Mutational analysis of a minibinder designed against phage tail protein E

The target was phage tail protein E from Bacillota.

Target sequence: MKISLINAIEKDGQTINELTLNLKGLTGNDLTKAESDARAMGDTSPDPLFSAKGLTVIAAKAAGMIPDDILGLSAPDFLQVKAVVSIFLYGWLLPAKTQSEIYGEQS

Starting binder sequence: SNEEEERLIEEILRIAGLVVKERKRDPNSERAAELTAELGIALKNFVRKYGLMGLKRALQKTDDADIQLTIIVVAASN

None of these binders was made or assayed; all structures and binding effects are predictions.

Trial 1. The starting design, the first baseline, received L52E, Q60I, I72H and V73P. Binder Leu52 had contacted target Leu93, Gln60 target Pro95, Ile72 target Ile87, Tyr90, Leu93 and Leu94, and Val73 target Ala83 and Ile87. The binder bearing these mutations was predicted to underperform the baseline greatly. No reliable binding pose emerged, plausibly because polar groups replaced hydrophobic contacts and proline disturbed binder helix 4.

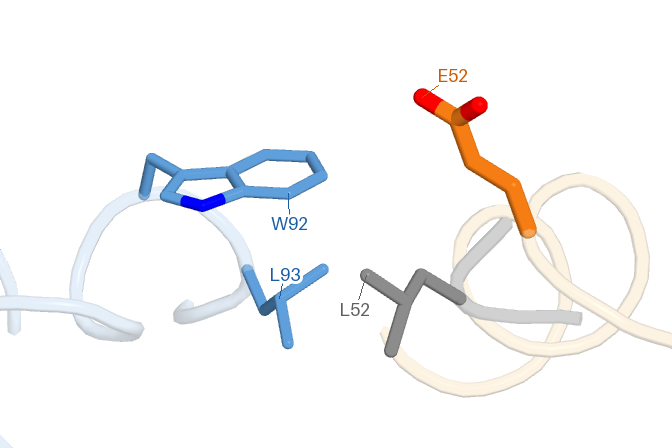
L52E overlaid on the baseline pose near target Trp92 and Leu93, with the old side chain gray, the new one orange and target residues blue. Here and below, any dashes link polar atoms that lie close in one sampled model; a bond that most other predictions lack is treated as absent in the text.

Trial 2. L55M and A65S altered binder residues that had only grazed target Leu93 and Thr98, respectively. Their predicted effect was to leave binding essentially as it was, and neither was kept. Binder Met55 brushed target Phe50 and Leu93, and Ser65 target Thr98 and Glu101, probably too lightly to matter.

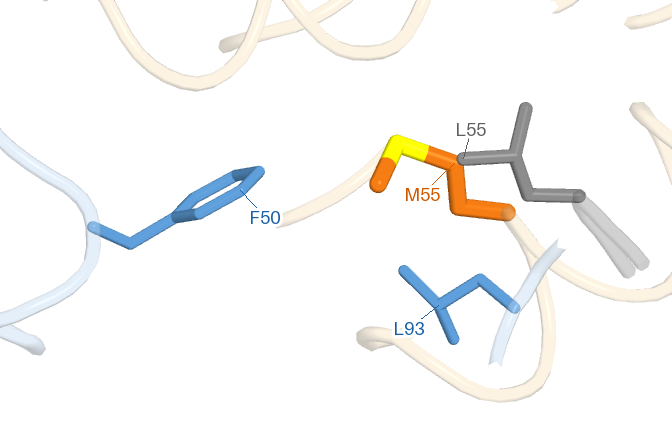
L55M beside target Phe50 and Leu93.

Trial 3. L52I and Q60N changed helix 3 residues that had rested on target Leu93 and Pro95, respectively. The variant was expected to bind less avidly than the baseline. Binder Ile52 contacted target Tyr90 and Leu93, but the shorter Asn60 scarcely reached target Pro95, and binder Ile72 lost target Leu93. These losses may have outweighed new packing elsewhere.

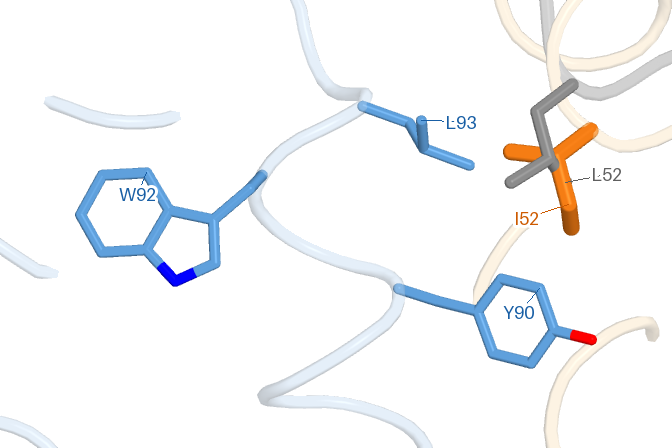
L52I beside target Tyr90, Trp92 and Leu93.

Trial 4. K56T, Q60M, V73T and N78D were combined. Binder Lys56 had contacted target Leu93, Gln60 target Pro95, and Val73 target Ala83 and Ile87, while Asn78 had grazed target Phe50. The resulting binder fell far short of the baseline in predicted binding. It could not be placed reliably; shortening Lys56 and making position 73 polar may have eroded its hydrophobic surface.

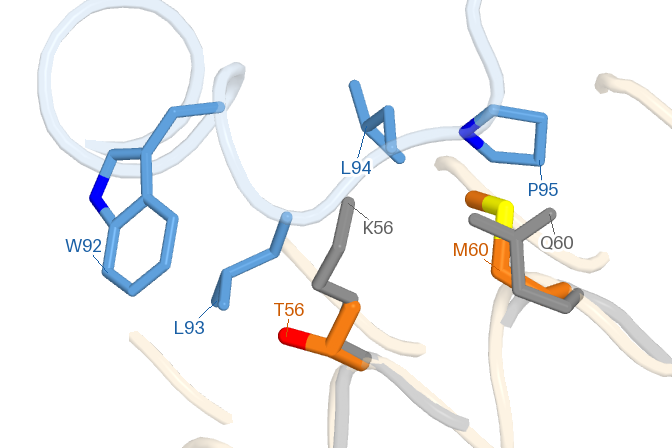
K56T and Q60M overlaid on the baseline pose near target Trp92 to Pro95.

Trial 5. The mutations were E34R, Q60H and A76S. Binder Glu34 had lacked persistent contacts, Gln60 had met target Pro95, and Ala76 had brushed target Phe50 and Ser86. Together they boosted predicted binding, and the variant became the baseline. Binder His60 lay against target Leu94 and Pro95, while Ser76 contacted target Phe50 and hydrogen-bonded to target Ser86. Binder Arg34 remained unengaged. The histidine ring's broader contact may have helped, but no mutation was tested alone.

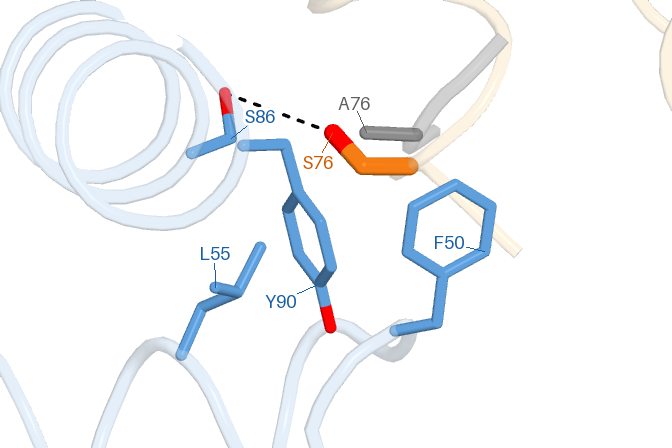
A76S beside target Phe50, Leu55, Ser86 and Tyr90.

Trial 6. L52F, M53A and A75L were introduced. Binder Leu52 had contacted target Phe50 and Leu93, Met53 target Trp92, and Ala75 target Phe50. The variant was expected to bind less avidly than the baseline. Binder Phe52 met target Tyr90 and Leu93, Ala53 made no lasting contact, and Leu75 only grazed target Tyr90. Lost packing against the target's Phe50 and Trp92 rings was a likely cause.

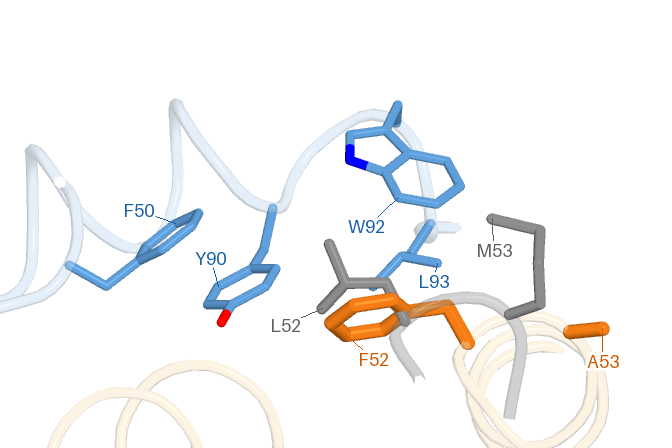
L52F and M53A beside target Phe50, Tyr90, Trp92 and Leu93.

Trial 7. L59A accompanied the reversion S76A. Binder Leu59 had contacted target Leu93 and Leu94, and Ser76 target Phe50 and Ser86. The binder bearing both was predicted to outperform the baseline, and replaced it. Binder Ala59 merely brushed target Leu94 and Pro95, and Ala76 kept target Phe50 without the hydrogen bond, but binder Leu69 gained target Thr98 and Ile102. Less bulk at position 59 may have let helix 4 settle differently.

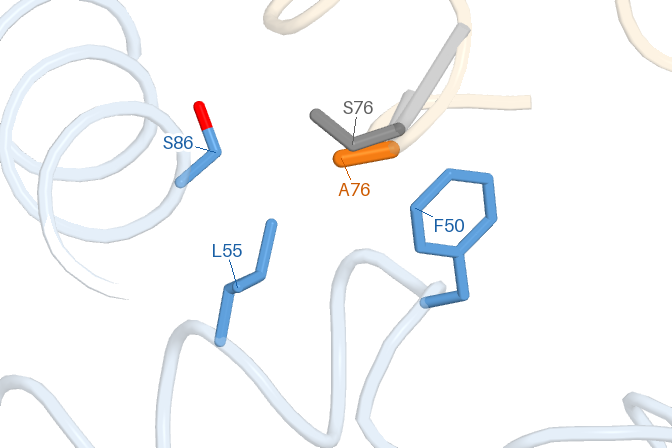
S76A beside target Phe50, Leu55 and Ser86.

Trial 8. V20L, A32L, G40R and L52I were combined. Of the replaced binder residues, only Leu52 had steadily engaged the target, at Phe50 and Leu93. The net effect was a large reduction in predicted binding. Binder Ile52 exchanged target Phe50 for Tyr90, and despite gains elsewhere, binder His60, Leu69 and Val73 lost target Leu94, Ile87 and Ala83, respectively. The other new residues stayed off the interface but could have disturbed the fold.

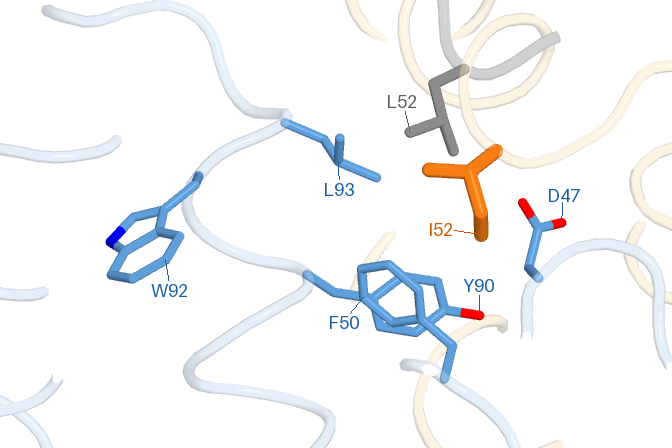
L52I beside target Phe50, Tyr90, Trp92 and Leu93.

Trial 9. The mutations were E10R, K61S, V73E and N78Q. Binder Val73 had contacted target Ala83 and Ile87, Asn78 had grazed target Phe50, and the others had been unengaged. The variant was expected to bind far less avidly than the baseline. Binder Glu73 retained only target Ile87, while binder Leu52 and Ala75 lost target Phe50. A carboxylate probably suited the nonpolar patch opposite position 73 poorly.

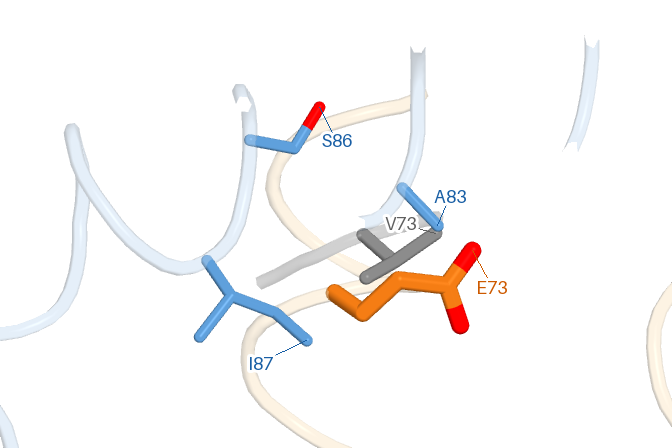
V73E beside target Ala83, Ser86 and Ile87.

Trial 10. H60Q was paired with V73E. Binder His60 had contacted target Leu94 and Pro95 and hydrogen-bonded to the target's Leu93 backbone; Val73 had met target Ala83 and Ile87. This binder was predicted to underperform the baseline greatly. Its Gln60 only brushed target Pro95, and Glu73 kept only target Ala83. Losing the histidine contacts and placing charge on a hydrophobic surface could both have contributed.

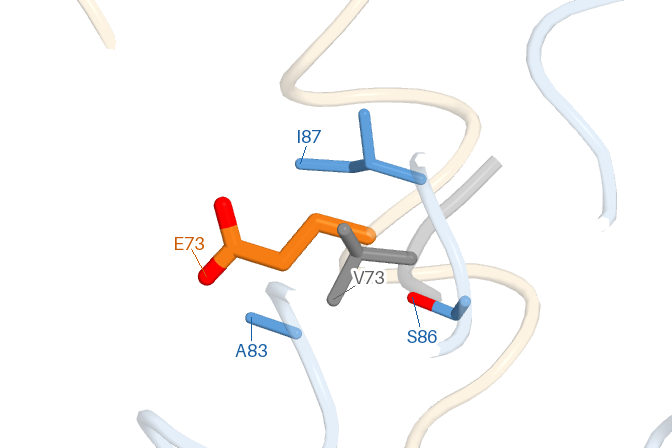
V73E with target Ala83, Ser86 and Ile87.

Trial 11. L69D and S77Y were introduced. Binder Leu69 had lain against target Ile87, Thr98 and Ile102, and Ser77 had grazed target Lys82. The pair sharply reduced predicted binding. No dependable pose was found. Burying aspartate between isoleucines would presumably be costly, although the bulky tyrosine could not be excluded.

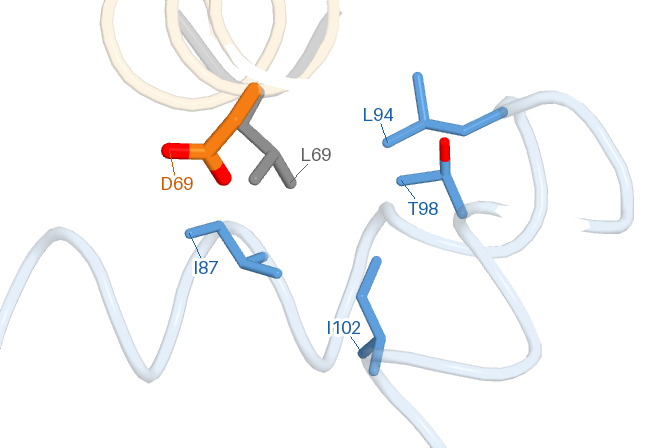
L69D overlaid on the baseline pose near target Ile87, Thr98 and Ile102.

Trial 12. R25K accompanied the reversion A59L. Binder Arg25 had been unengaged, and Ala59 had brushed target Leu94 and Pro95. The variant was expected to bind less avidly than the baseline. Binder Leu59 regained target Leu93 and Leu94, but Leu69 lost target Thr98 and Ile102. This mirrored trial 7, suggesting that a small residue at position 59 allowed more valuable packing elsewhere.

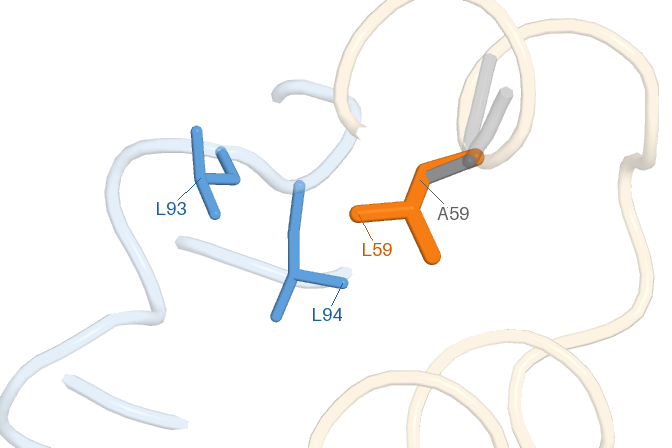
A59L beside target Leu93 and Leu94.

Trial 13. I72N, A75T and A76S altered helix 4. Binder Ile72 had contacted target Tyr90, Leu93 and Leu94, and both alanines target Phe50. The binder bearing them fared far worse than the baseline in predicted binding. Its placement was uncertain. Because serine had been tolerated at position 76, polarity at 72 or bulk at 75 seemed the likelier cause.

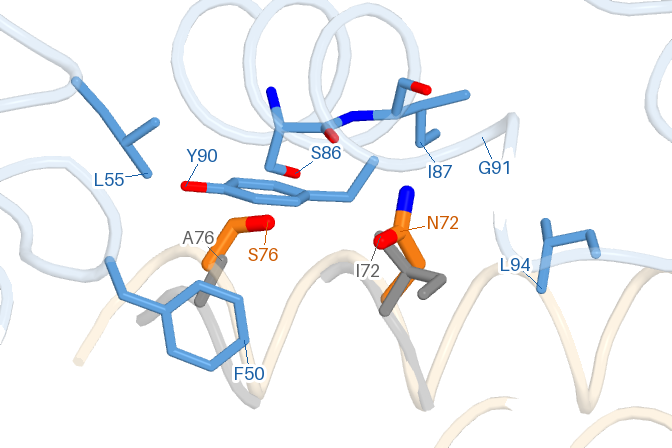
I72N and A76S overlaid on the baseline pose near target Phe50, Tyr90 and Leu94.

Trial 14. A65N, Q68H, L69N and S77Q were combined. Binder Gln68 had contacted target Leu94 and Pro95 and hydrogen-bonded to target Thr98, and Leu69 had met target Ile87, Thr98 and Ile102. Binder Ala65 had grazed target Thr98 and Glu101, and Ser77 target Lys82. The result was a steep drop in predicted binding. No reliable complex emerged, perhaps because the leucine packing and glutamine hydrogen bond were compromised together.

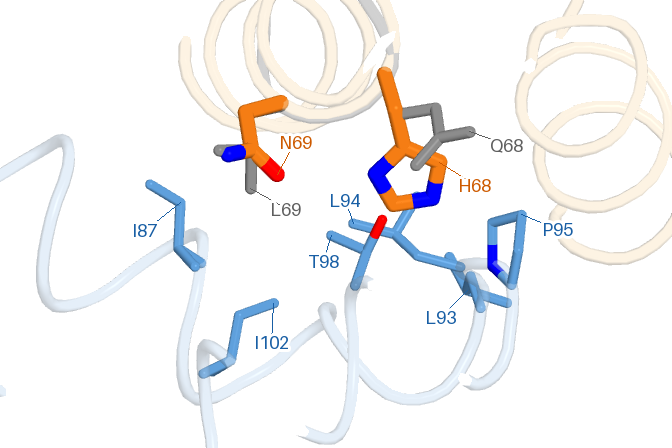
L69N and Q68H overlaid on the baseline pose near target Ile87, Pro95, Thr98 and Ile102.

Trial 15. The mutations were H60S, I72M, A75P and N78H. Binder His60 had engaged target Leu93 to Pro95, Ile72 target Tyr90, Leu93 and Leu94, and Ala75 and, faintly, Asn78 target Phe50. The variant was expected to bind far less avidly than the baseline. Its pose was unresolved. Proline may have distorted helix 4, while serine lacked the histidine's reach.

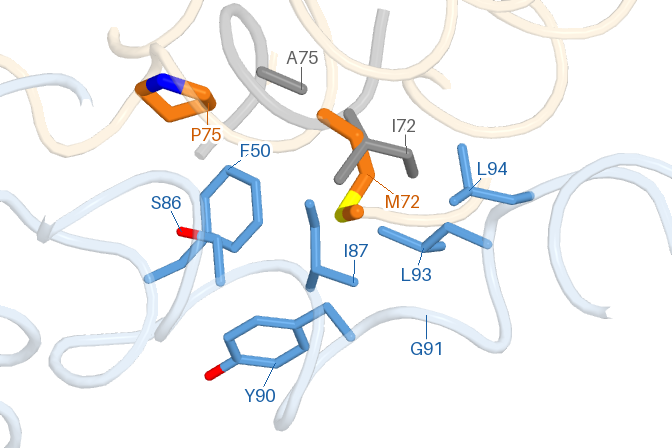
I72M and A75P with target Phe50, Tyr90, Leu93 and Leu94.

Trial 16. K56V, A59V, V73F and A76F were introduced. Binder Lys56 had contacted target Leu93, Val73 target Ala83 and Ile87, and Ala76 target Phe50; Ala59 had brushed target Leu94 and Pro95. This binder was predicted to underperform the baseline by a wide margin. It found no convincing pose, suggesting that even hydrophobic residues could be too large for these positions.

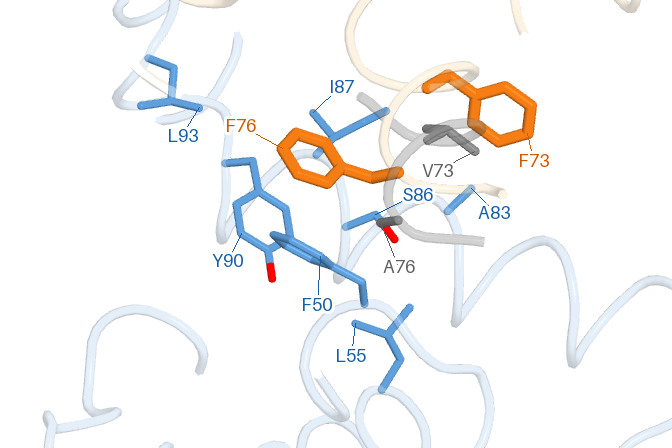
A76F and V73F with target Phe50, Ala83, Ser86 and Ile87.

Trial 17. L52D, K56A, V73K and S77Q were combined. Binder Leu52 had contacted target Phe50 and Leu93, Lys56 target Leu93, Val73 target Ala83 and Ile87, and Ser77, lightly, target Lys82. Together they greatly reduced predicted binding. No pose could be trusted, probably because charged groups had replaced hydrophobic contacts on both interface helices.

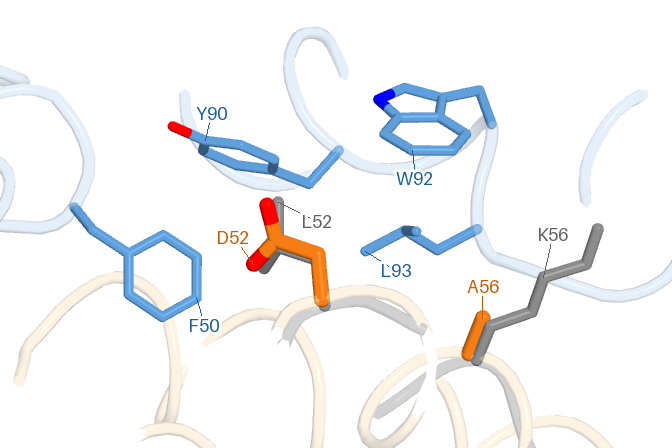
L52D and K56A overlaid on the baseline pose near target Phe50, Trp92 and Leu93.

Trial 18. The mutations were K56I, A76Y and N78W. Binder Lys56 had rested on target Leu93 and Ala76 on target Phe50, which binder Asn78 had also grazed. The variant was expected to bind far less avidly than the baseline. It could not be positioned with confidence. As in trial 16, an aromatic ring at position 76 may have crowded the interface.

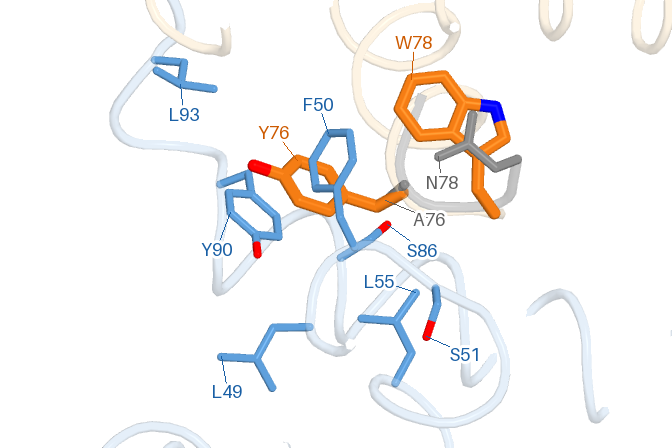
A76Y and N78W overlaid on the baseline pose near target Phe50, Ser51 and Ser86.

Trial 19. E30A, N45D, A65I and T70L were introduced. Binder Ala65 had brushed target Thr98 and Glu101; the others had lacked persistent contacts. The binder bearing these mutations was predicted to outperform the baseline, and all were kept. Binder Ile65 packed against target Thr98 and Glu101, although Leu69 lost target Thr98. Isoleucine plausibly filled space at the interface edge, but the other mutations, still unengaged, could have contributed indirectly.

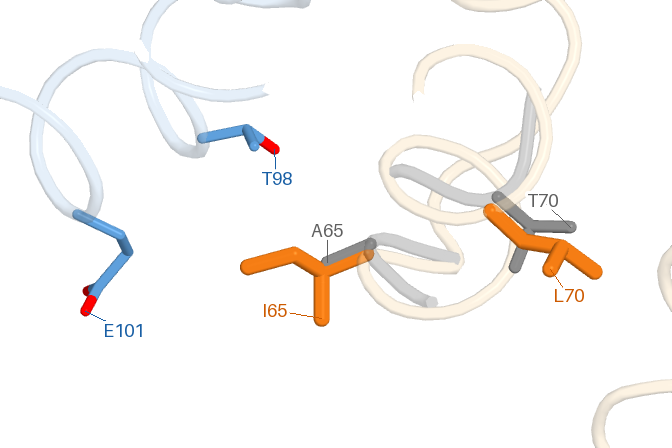
A65I and T70L with target Thr98 and Glu101.

The trial 19 variant was the best design overall, with predicted binding far better than that of the starting design. It carried E30A, E34R, N45D, L59A, Q60H, A65I and T70L.

Final binder sequence: SNEEEERLIEEILRIAGLVVKERKRDPNSARAARLTAELGIALKDFVRKYGLMGLKRAAHKTDDIDIQLLIIVVAASN

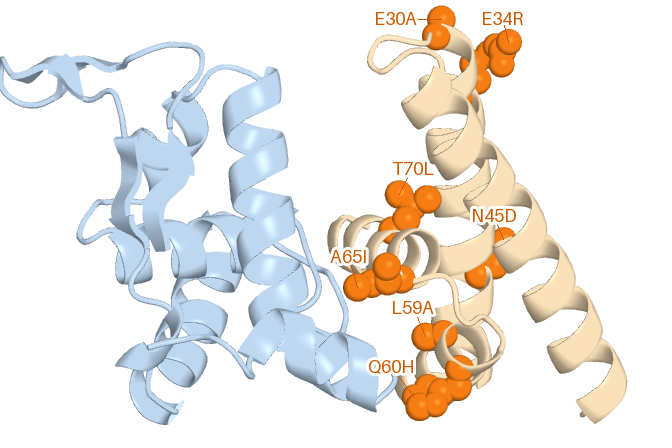
The final complex, with the target pale blue, the binder pale orange and side chains differing from the start shown as orange spheres.

The predictions favored a largely hydrophobic face on binder helices 3 and 4. Aliphatic binder residues carried it: Leu52 against target Phe50 and Leu93, Leu69 against target Ile87 and Ile102, Ile72 against target Tyr90, Leu93 and Leu94, and Val73 against target Ala83 and Ile87. The binder's long Met53 and Lys56 side chains covered target Trp92 and Leu93, respectively. Around this core, the preferred design placed histidine at 60 against target Leu94 and Pro95, and isoleucine at 65 against target Thr98 and Glu101. Binder Gln68 and Ser77 supplied hydrogen bonds to target Thr98 and Lys82, respectively.

Small residues were favored at binder positions 59, 75 and 76, the last two lying against target Phe50, with a backbone hydrogen bond joining binder Ala76 to target Ser51. Although mutations were always tested in combination, the predictions argued against charge at binder positions 52, 69 and 73, polar replacements at 69, 72 and 73, isoleucine or phenylalanine at 52, aromatic bulk at 73 and 76, and proline in helix 4.